The target was a Roadblock/LAMTOR2 domain-containing protein from Acidobacteriota.

Target sequence: MNIFGKALAKIAEAVEGTRAVSLVGADGIPIETWGSPQSLSIETVAAEMSSLLQAARRSSATSTSGELREIATVTDGGISILSRVTGEYYLLLLLAREGNLGRGRFELRKAAAALEKELL

Starting minibinder sequence: NKKNRKLSSEEVVEVLDEMLKKMKKFGKKLKKKGIELPAKKLKKEMRKIILKVLEEYEAESLLNKYPLEEYVDWFYDMADELADEEDDDQ

A model of the two together, with the target as the first chain:
């Protein structure tokens, strides 16, 4: 398992309820993936989250709020978290509804710190 | 210059791991004593822990990258989970 796969596996081990974790480009194309969501492909979810990312970036740029660092969606079906690693790469975490958002955010930020130099 | 010290990826991970470790101990202590703090007081105690870890590791520059309230939000959201986790420090 390569360094990206090892980092994703660490996230999955640390965050209870993880369905999938993926390193994705800002365009929504997955680079490395751990796990598989039962009802949707990771490619589909990554593309949808990329659309949200681009919309949020447009809003952030017009407000001079700085760089977008994360988006989280909480629904009856689960939790999705997209967290910035660099301007071009993001981590996507898909959690069961019972998953802990705070733990997910923390572990993604820790993994981003560990991976940032590998993606420069 | 403490505010501008550049931390390696390994140092950042180490600091974050120490924050988590201390938050686990704090949460377990409250649970064992049956103490339930109001949200404002709980967050105040969490801020103290985060700042102390940053000072101990000379890692205050991390606040330039991650604002203090982001750390607090993480640990506040996971407080019940932290109180229930096994202690891996032994």
């Amino acid at each position: 398992m390569n360094i990206f796969g090892k980092a994703l596996a660490k996230i999955a081990e640390a965050v209870e309820g993880t369905r999938a974790v993926s390193l994705v480009g800002a365009d929504g194309i997955p680079i490395e993936t751990w796990g598989s969501p039962q009802s949707l492909s990771i490619e589909t979810v990554a593309a949808e989250m990329s659309s949200l990312l681009q919309a949020a970036r447009r809003s952030s740029a017009t407000s001079t709020s700085g760089e977008l660092r994360e988006i989280a969606t909480v629904t009856d079906g689960g939790i999705s978290i997209l967290s910035r690693v660099t301007g071009e790469y993001y981590l996507l975490l898909l959690l069961a509804r019972e998953g802990n958002l705070g733990r997910g955010r923390f572990e993604l930020r820790k993994a981003a710190a560990a991976l940032e130099k590998e993606l420069l | 210059n403490k505010k501008n010290r550049k931390l390696s990826s390994e140092e950042v991970v180490e600091v974050l791991d120490e924050m988590l470790k201390k938050m686990k101990k704090f949460g377990k202590k409250l649970k064992k004593k049956g103490i339930e703090l109001p949200a404002k007081k709980l967050k105040k105690e969490m801020r103290k822990i985060i700042l102390k870890v940053l000072e101990e590791y000379e890692a205050e520059s991390l606040l330039n990258k991650y604002p203090l309230e982001e750390y607090v939000d993480w640990f506040y959201d996971m407080a019940d989970e932290l109180a229930d986790e096994e202690d891996d420090d032994q």

All structures and effects on binding described here were computed, not measured.

## Design 1: position 75

The variant with F to E at position 75 showed greatly reduced predicted binding compared with the starting binder, which served as the baseline. F75, in the binder's fourth helix, had rested against target F106, and the variant could not be placed reliably on the target. A carboxylate was probably a costly replacement for a ring beside that hydrophobic side chain. The substitution was dropped.

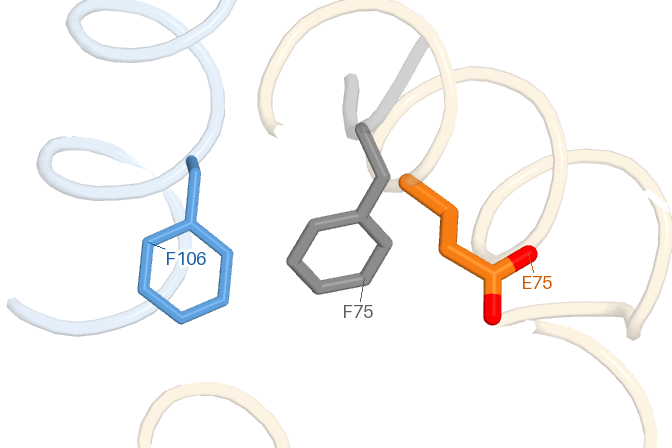
F to E at position 75 beside target F106, with the old side chain in gray, the new one in orange and the target in blue. Each close-up shows one of several predicted models, with close polar atoms joined by dashes; some don't hold up in repeat predictions, and the text doesn't count them.

## Design 2: position 17

The computed effect of D to N at position 17 was weaker target engagement. In the binder's first helix, D17 had formed a salt bridge with target K110. N17 still touched that lysine and hydrogen-bonded to it, suggesting that a neutral amide could not fully replace the charge. The baseline kept D17.

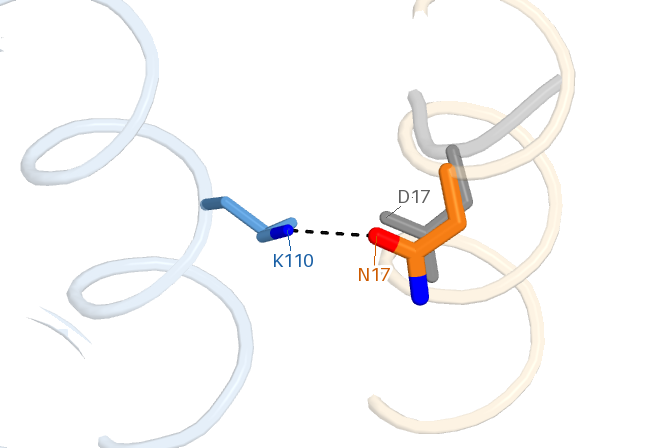
D to N at position 17, with target K110.

## Design 3: positions 70 and 77

Together, E to D at position 70 and D to A at position 77 appeared to compromise predicted binding. Binder E70 had formed salt bridges with target R69 and R109, whereas the shorter D70 only grazed R69. Binder A77 lost the backbone hydrogen bond to target N100 and most of the contact with target G102. Either loss could have mattered, and neither substitution was kept.

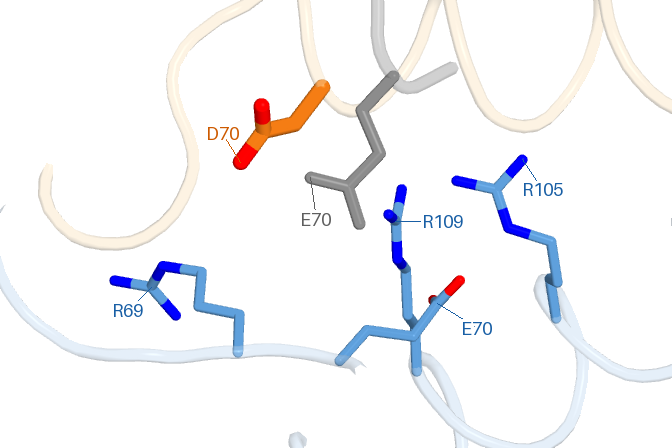
E to D at position 70, with target R69, E70, R105 and R109.

## Design 4: position 78

With M to K at position 78, the binder was predicted to bind far less tightly. Binder M78 had lain against target G102, R103 and F106, and the variant had no dependable bound arrangement. Lysine is also long and flexible, but it probably brought a positive charge into a tightly packed spot beside an arginine. M78 stayed.

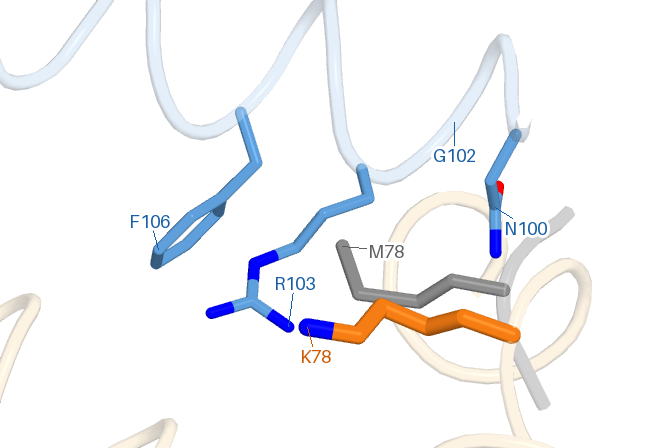
M to K at position 78, with target N100, G102, R103 and F106.

## Design 5: position 75

Following F to N at position 75, modelled binding was much weaker. Binder N75 scarcely reached target F106, and binder L16 also lost contact with that ring. Because asparagine is neutral, charge alone seemed unlikely to explain design 1. The shared problem was probably the loss of a large hydrophobic surface, and the baseline retained F75.

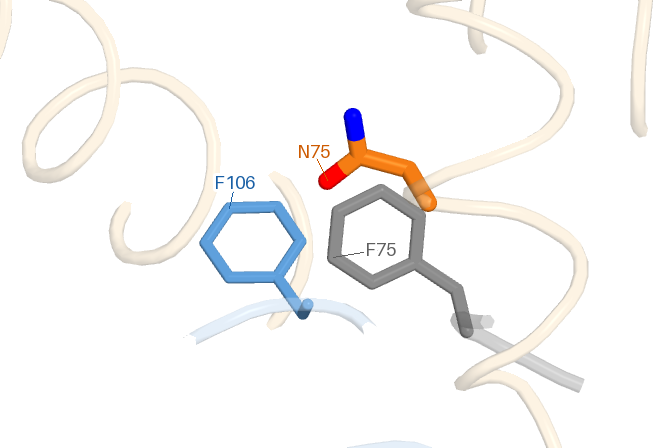
F to N at position 75, with target F106.

## Design 6: positions 17 and 70

The variant with D to E at position 17 and E to D at position 70 showed essentially unchanged predicted binding. Binder E17 kept the salt bridge to target K110 and also lay against it, while binder D70 again gave up both arginine bridges. A gain at one site may have offset a loss at the other, or both substitutions may have mattered little. The pair was not adopted.

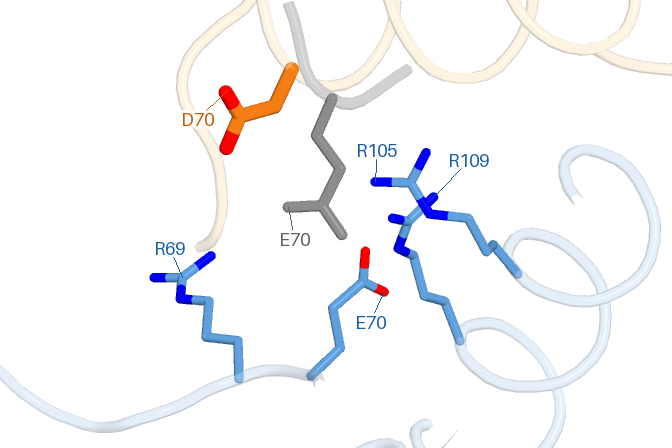
E to D at position 70 in the double variant, with target R69, E70, R105 and R109.

## Design 7: positions 64 and 74

The predicted effect of N to D at position 64 with W to A at position 74 was a large drop in target engagement. Binder position 64 made no lasting target contact in either form. Binder W74 had spread across target R105, F106 and R109, but A74 only brushed target G102 and R109. The missing ring was the more obvious cause, although this pair could not establish that. Both substitutions were discarded.

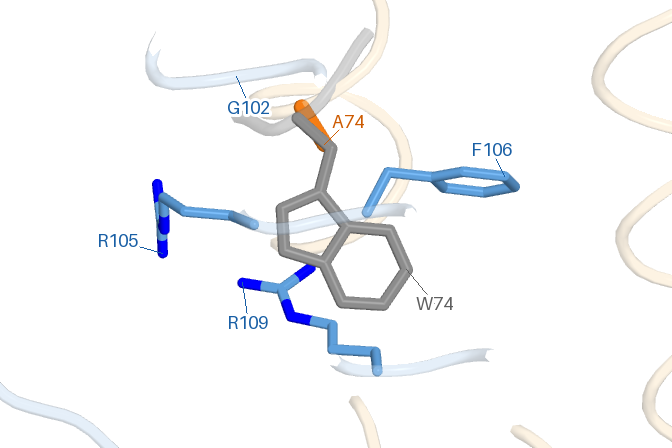
W to A at position 74, with target G102, R105, F106 and R109.

## Design 8: positions 70 and 75

In the calculations, E to A at position 70 with F to N at position 75 appeared to compromise binding severely. The pair removed the acid that bridged target R69 and R109 and a ring that met target F106, and no reliable complex emerged. Since N75 alone had already been very damaging, this revealed little about A70. The baseline was unchanged.

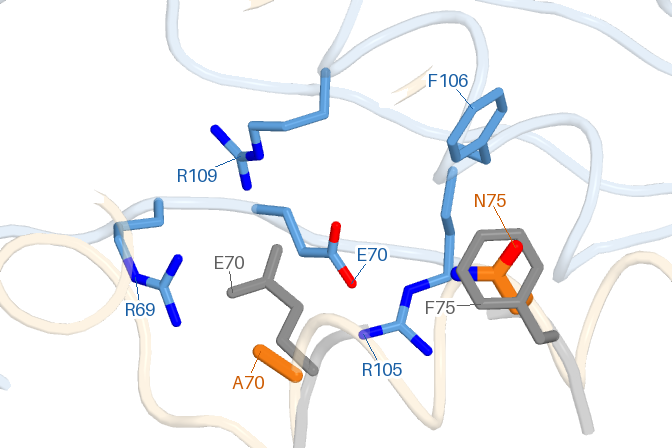
E to A at position 70 and F to N at position 75, laid onto the baseline pose, with target R69, E70, R105, F106 and R109.

## Design 9: position 70

With E to Q at position 70, the binder was expected to bind less tightly. The amide removed a close approach between two negative charges, binder E70 and the target's own E70. However, it also gave up the salt bridges to target R69 and R109, leaving a faint contact with target R105. The attraction apparently outweighed the repulsion, and the glutamate stayed.

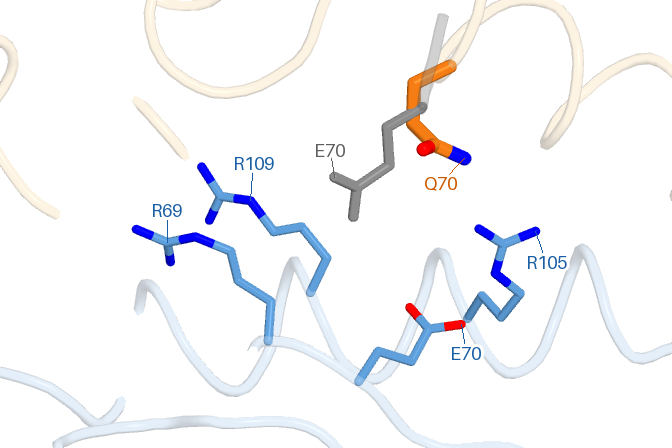
E to Q at position 70, with target R69, E70, R105 and R109.

## Design 10: positions 9 and 67

Following S to D at position 9 and P to A at position 67, predicted binding was weaker. Binder S9 had hydrogen-bonded to the backbone of target A113. D9, with no hydroxyl to donate that bond, rested against target A114 and K117, and the salt bridge from binder E10 to target K117 disappeared. Binder A67 lost the proline's marginal contact with target R69. The two effects could not be separated, and neither substitution was kept.

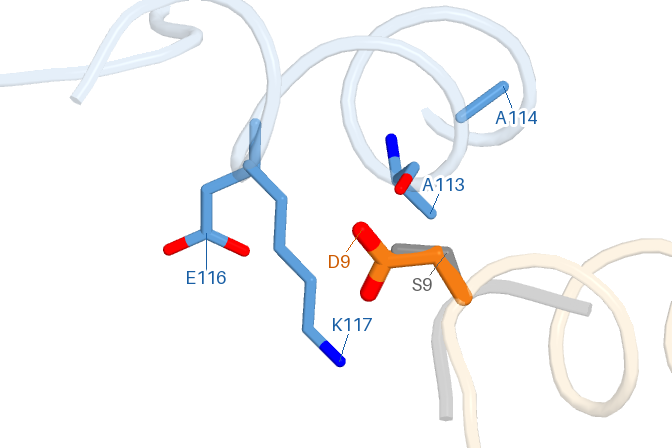
S to D at position 9, with target A113, A114, E116 and K117.

## Design 11: positions 20 and 78

The variant with L to I at position 20 and M to I at position 78 showed reduced predicted binding. Both isoleucines kept their predecessors' target partners, but the binder shifted. Its S9 hydrogen-bonded to target A114 and E118 instead of A113, its E10 lost target K117, and its V13 lost target K110. Isoleucine branches close to the backbone, which may have altered the fit at either site. The pair was dropped.

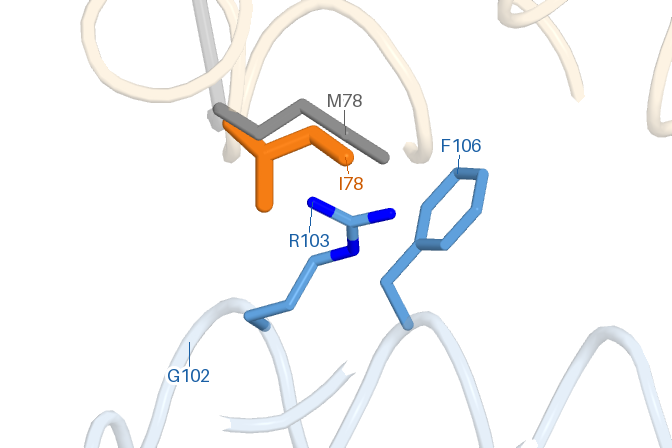
M to I at position 78, with the old binder laid onto the new pose beside target G102, R103 and F106.

## Design 12: position 74

Substituting W to F at position 74 left computed target engagement comparable to the baseline. Binder F74 met the same target residues as the tryptophan: R105, F106 and R109. A single aromatic ring therefore seemed sufficient to cover this patch, with no evident need for the indole nitrogen. The baseline kept W74.

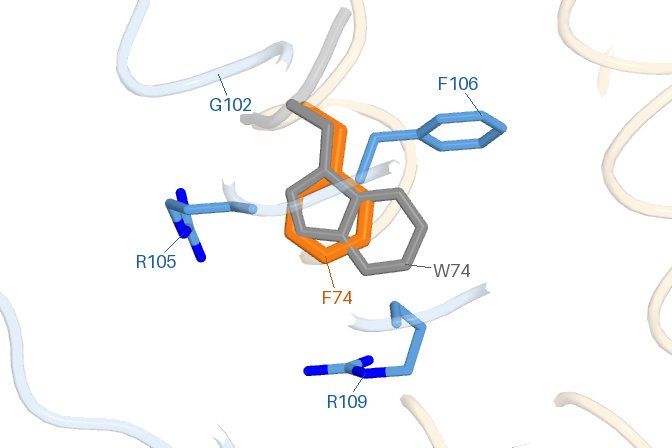
W to F at position 74, with target G102, R105, F106 and R109.

## Design 13: positions 70 and 85

Combining E to Q at position 70 with E to Y at position 85 appeared to compromise modelled binding. Binder Q70 had no persistent target contact, and binder Y85 only skimmed target R103, with which the glutamate had formed a salt bridge. Q70 had been unfavorable alone, so the cost of Y85 remained uncertain. Neither was carried forward.

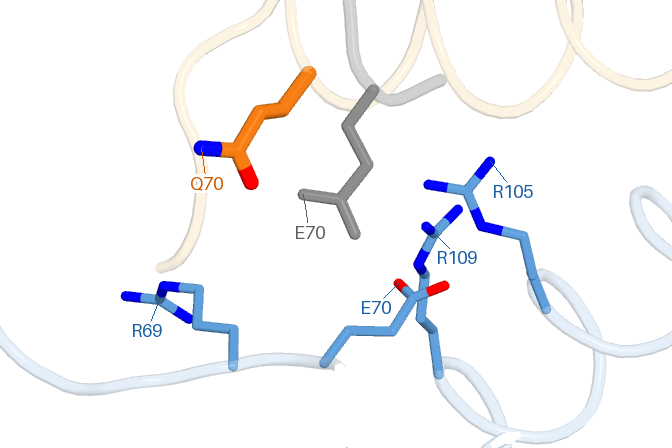
E to Q at position 70 in the double variant, with target R69, E70, R105 and R109.

## Design 14: positions 13 and 66

With V to D at position 13 and Y to L at position 66, the binder was predicted to bind far less tightly. Binder V13 had nestled against target K110 and A114, and binder Y66 against target R109. The variant's placement was too uncertain to assign contacts. Burying a charge in place of valine was a plausible cause, though L66 could also have contributed. Both were discarded.

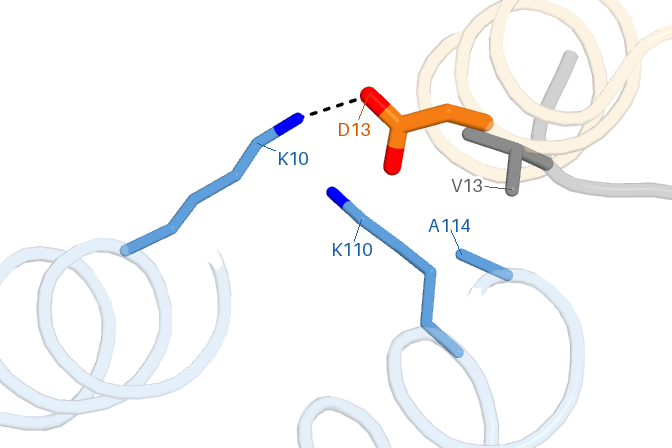
V to D at position 13, with target K10, K110 and A114.

## Design 15: position 78

Following M to T at position 78, computed binding was much weaker. Binder T78 held none of the methionine's contacts with target G102, R103 and F106, and nearby binder D77 and E81 also lost packing. Alongside the lysine and isoleucine variants, this suggested that the site needed both reach and nonpolar character. M78 was retained.

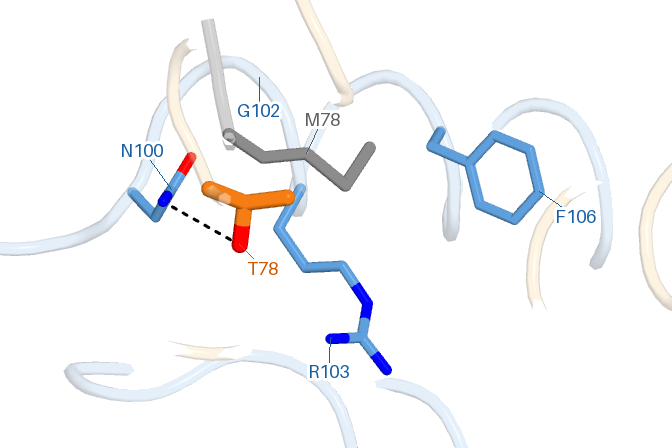
M to T at position 78, with target N100, G102, R103 and F106.

## Design 16: position 74

The variant with only W to A at position 74 showed reduced predicted binding. Broad contact with target R105, F106 and R109 shrank to a light touch on target G102, supporting the value of a ring here. The decline was smaller than in design 7, so binder D64 may have added to that loss, although it had no steady contact to explain why. W74 stayed.

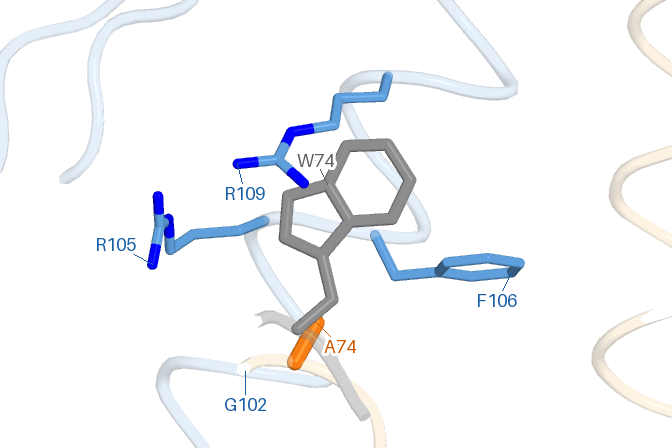
W to A at position 74 alone, with target G102, R105, F106 and R109.

## Design 17: positions 19 and 20

The predicted effect of M to I at position 19 with L to H at position 20 was improved target engagement. Binder position 19 had no stable target contact before or after, while H20, like the leucine, lay against target F106. Binder D77 gained a hydrogen bond to the backbone of target G102, and binder K24 no longer sat close to the similarly charged target R103. Binder E81 moved its packing from target R103 to N100, and binder L16 lost target F106.

Histidine may have suited the aromatic neighbor, or isoleucine may have adjusted how the helix sat, but neither was tested alone. Both substitutions entered the new baseline.

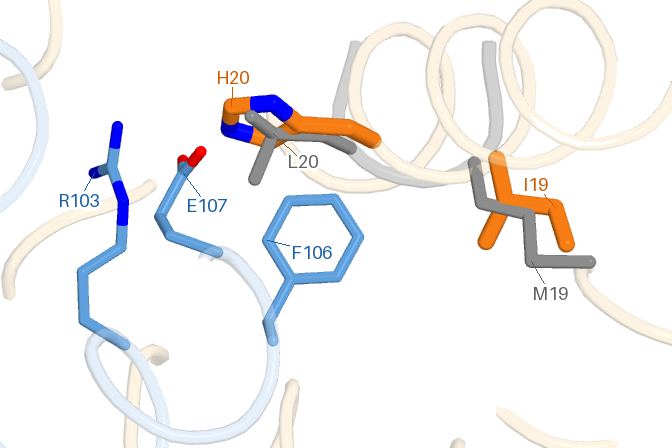
L to H at position 20 and M to I at position 19, with target R103, F106 and E107.

## Design 18: position 66

Added to that baseline, Y to I at position 66 appeared to boost predicted binding. This binder loop residue leaned on target R109 both before and after, so the contacts did not explain the gain. A compact aliphatic side chain may simply have fitted better along the arginine's hydrocarbon stem. I66 joined I19 and H20 in the baseline.

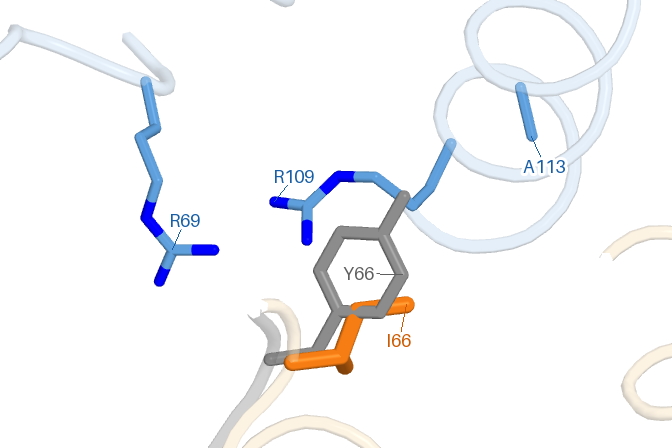
Y to I at position 66, with target R69, R109 and A113.

## Design 19: position 75

With F to K at position 75, the binder was expected to bind far less tightly. The ring that had met target F106 was gone, and no trustworthy bound structure was obtained. Acidic, neutral polar and basic replacements had all fared badly, pointing to a need for hydrophobic packing here. The substitution was rejected.

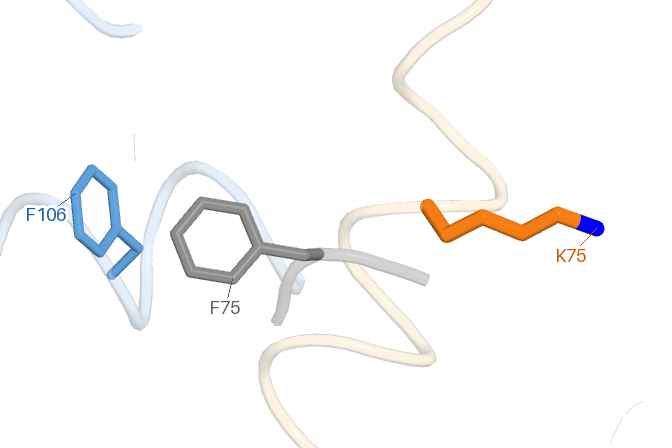
F to K at position 75, laid onto the baseline pose beside target F106.

## The final design and what the target favored

The best binder overall was design 18, carrying M to I at position 19, L to H at position 20 and Y to I at position 66. Its predicted binding was far better than that of the starting binder, and its interface was modelled with confidence.

Final sequence: NKKNRKLSSEEVVEVLDEIHKKMKKFGKKLKKKGIELPAKKLKKEMRKIILKVLEEYEAESLLNKIPLEEYVDWFYDMADELADEEDDDQ

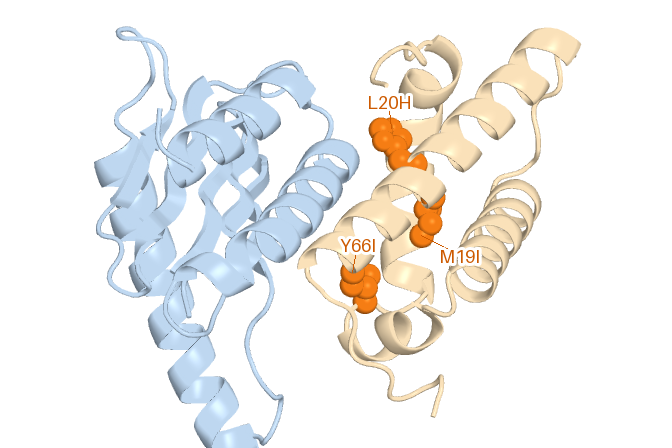
The final complex, with the target in pale blue, the binder in pale orange and the side chains that differ from the start as orange spheres.

The predictions favored a hydrophobic center around target F106, supplied by the binder's fourth helix: an aromatic residue at position 74, either W or F, phenylalanine at 75 and methionine at 78. Beside this center, they preferred the binder's I19 and H20 as a pair, and isoleucine over tyrosine at position 66 against target R109.

Around the center, the predictions favored acids facing the target's basic side chains. The clearest cases were binder position 17 opposite target K110 and binder E70 opposite target R109, where neutral amides were unfavorable. The final binder also paired its E10 with target K117 and its E81 and E85 with target R103, although these bridges were never tested individually. Paired substitutions gave more tentative support to a small hydrogen-bond donor at binder position 9 and a small hydrophobic residue at 13, near target A113 and A114.

The main things to avoid, by these predictions, were charged or small polar residues at binder positions 75 and 78, trimming position 74 to alanine, and neutralizing the acids at 17 and 70.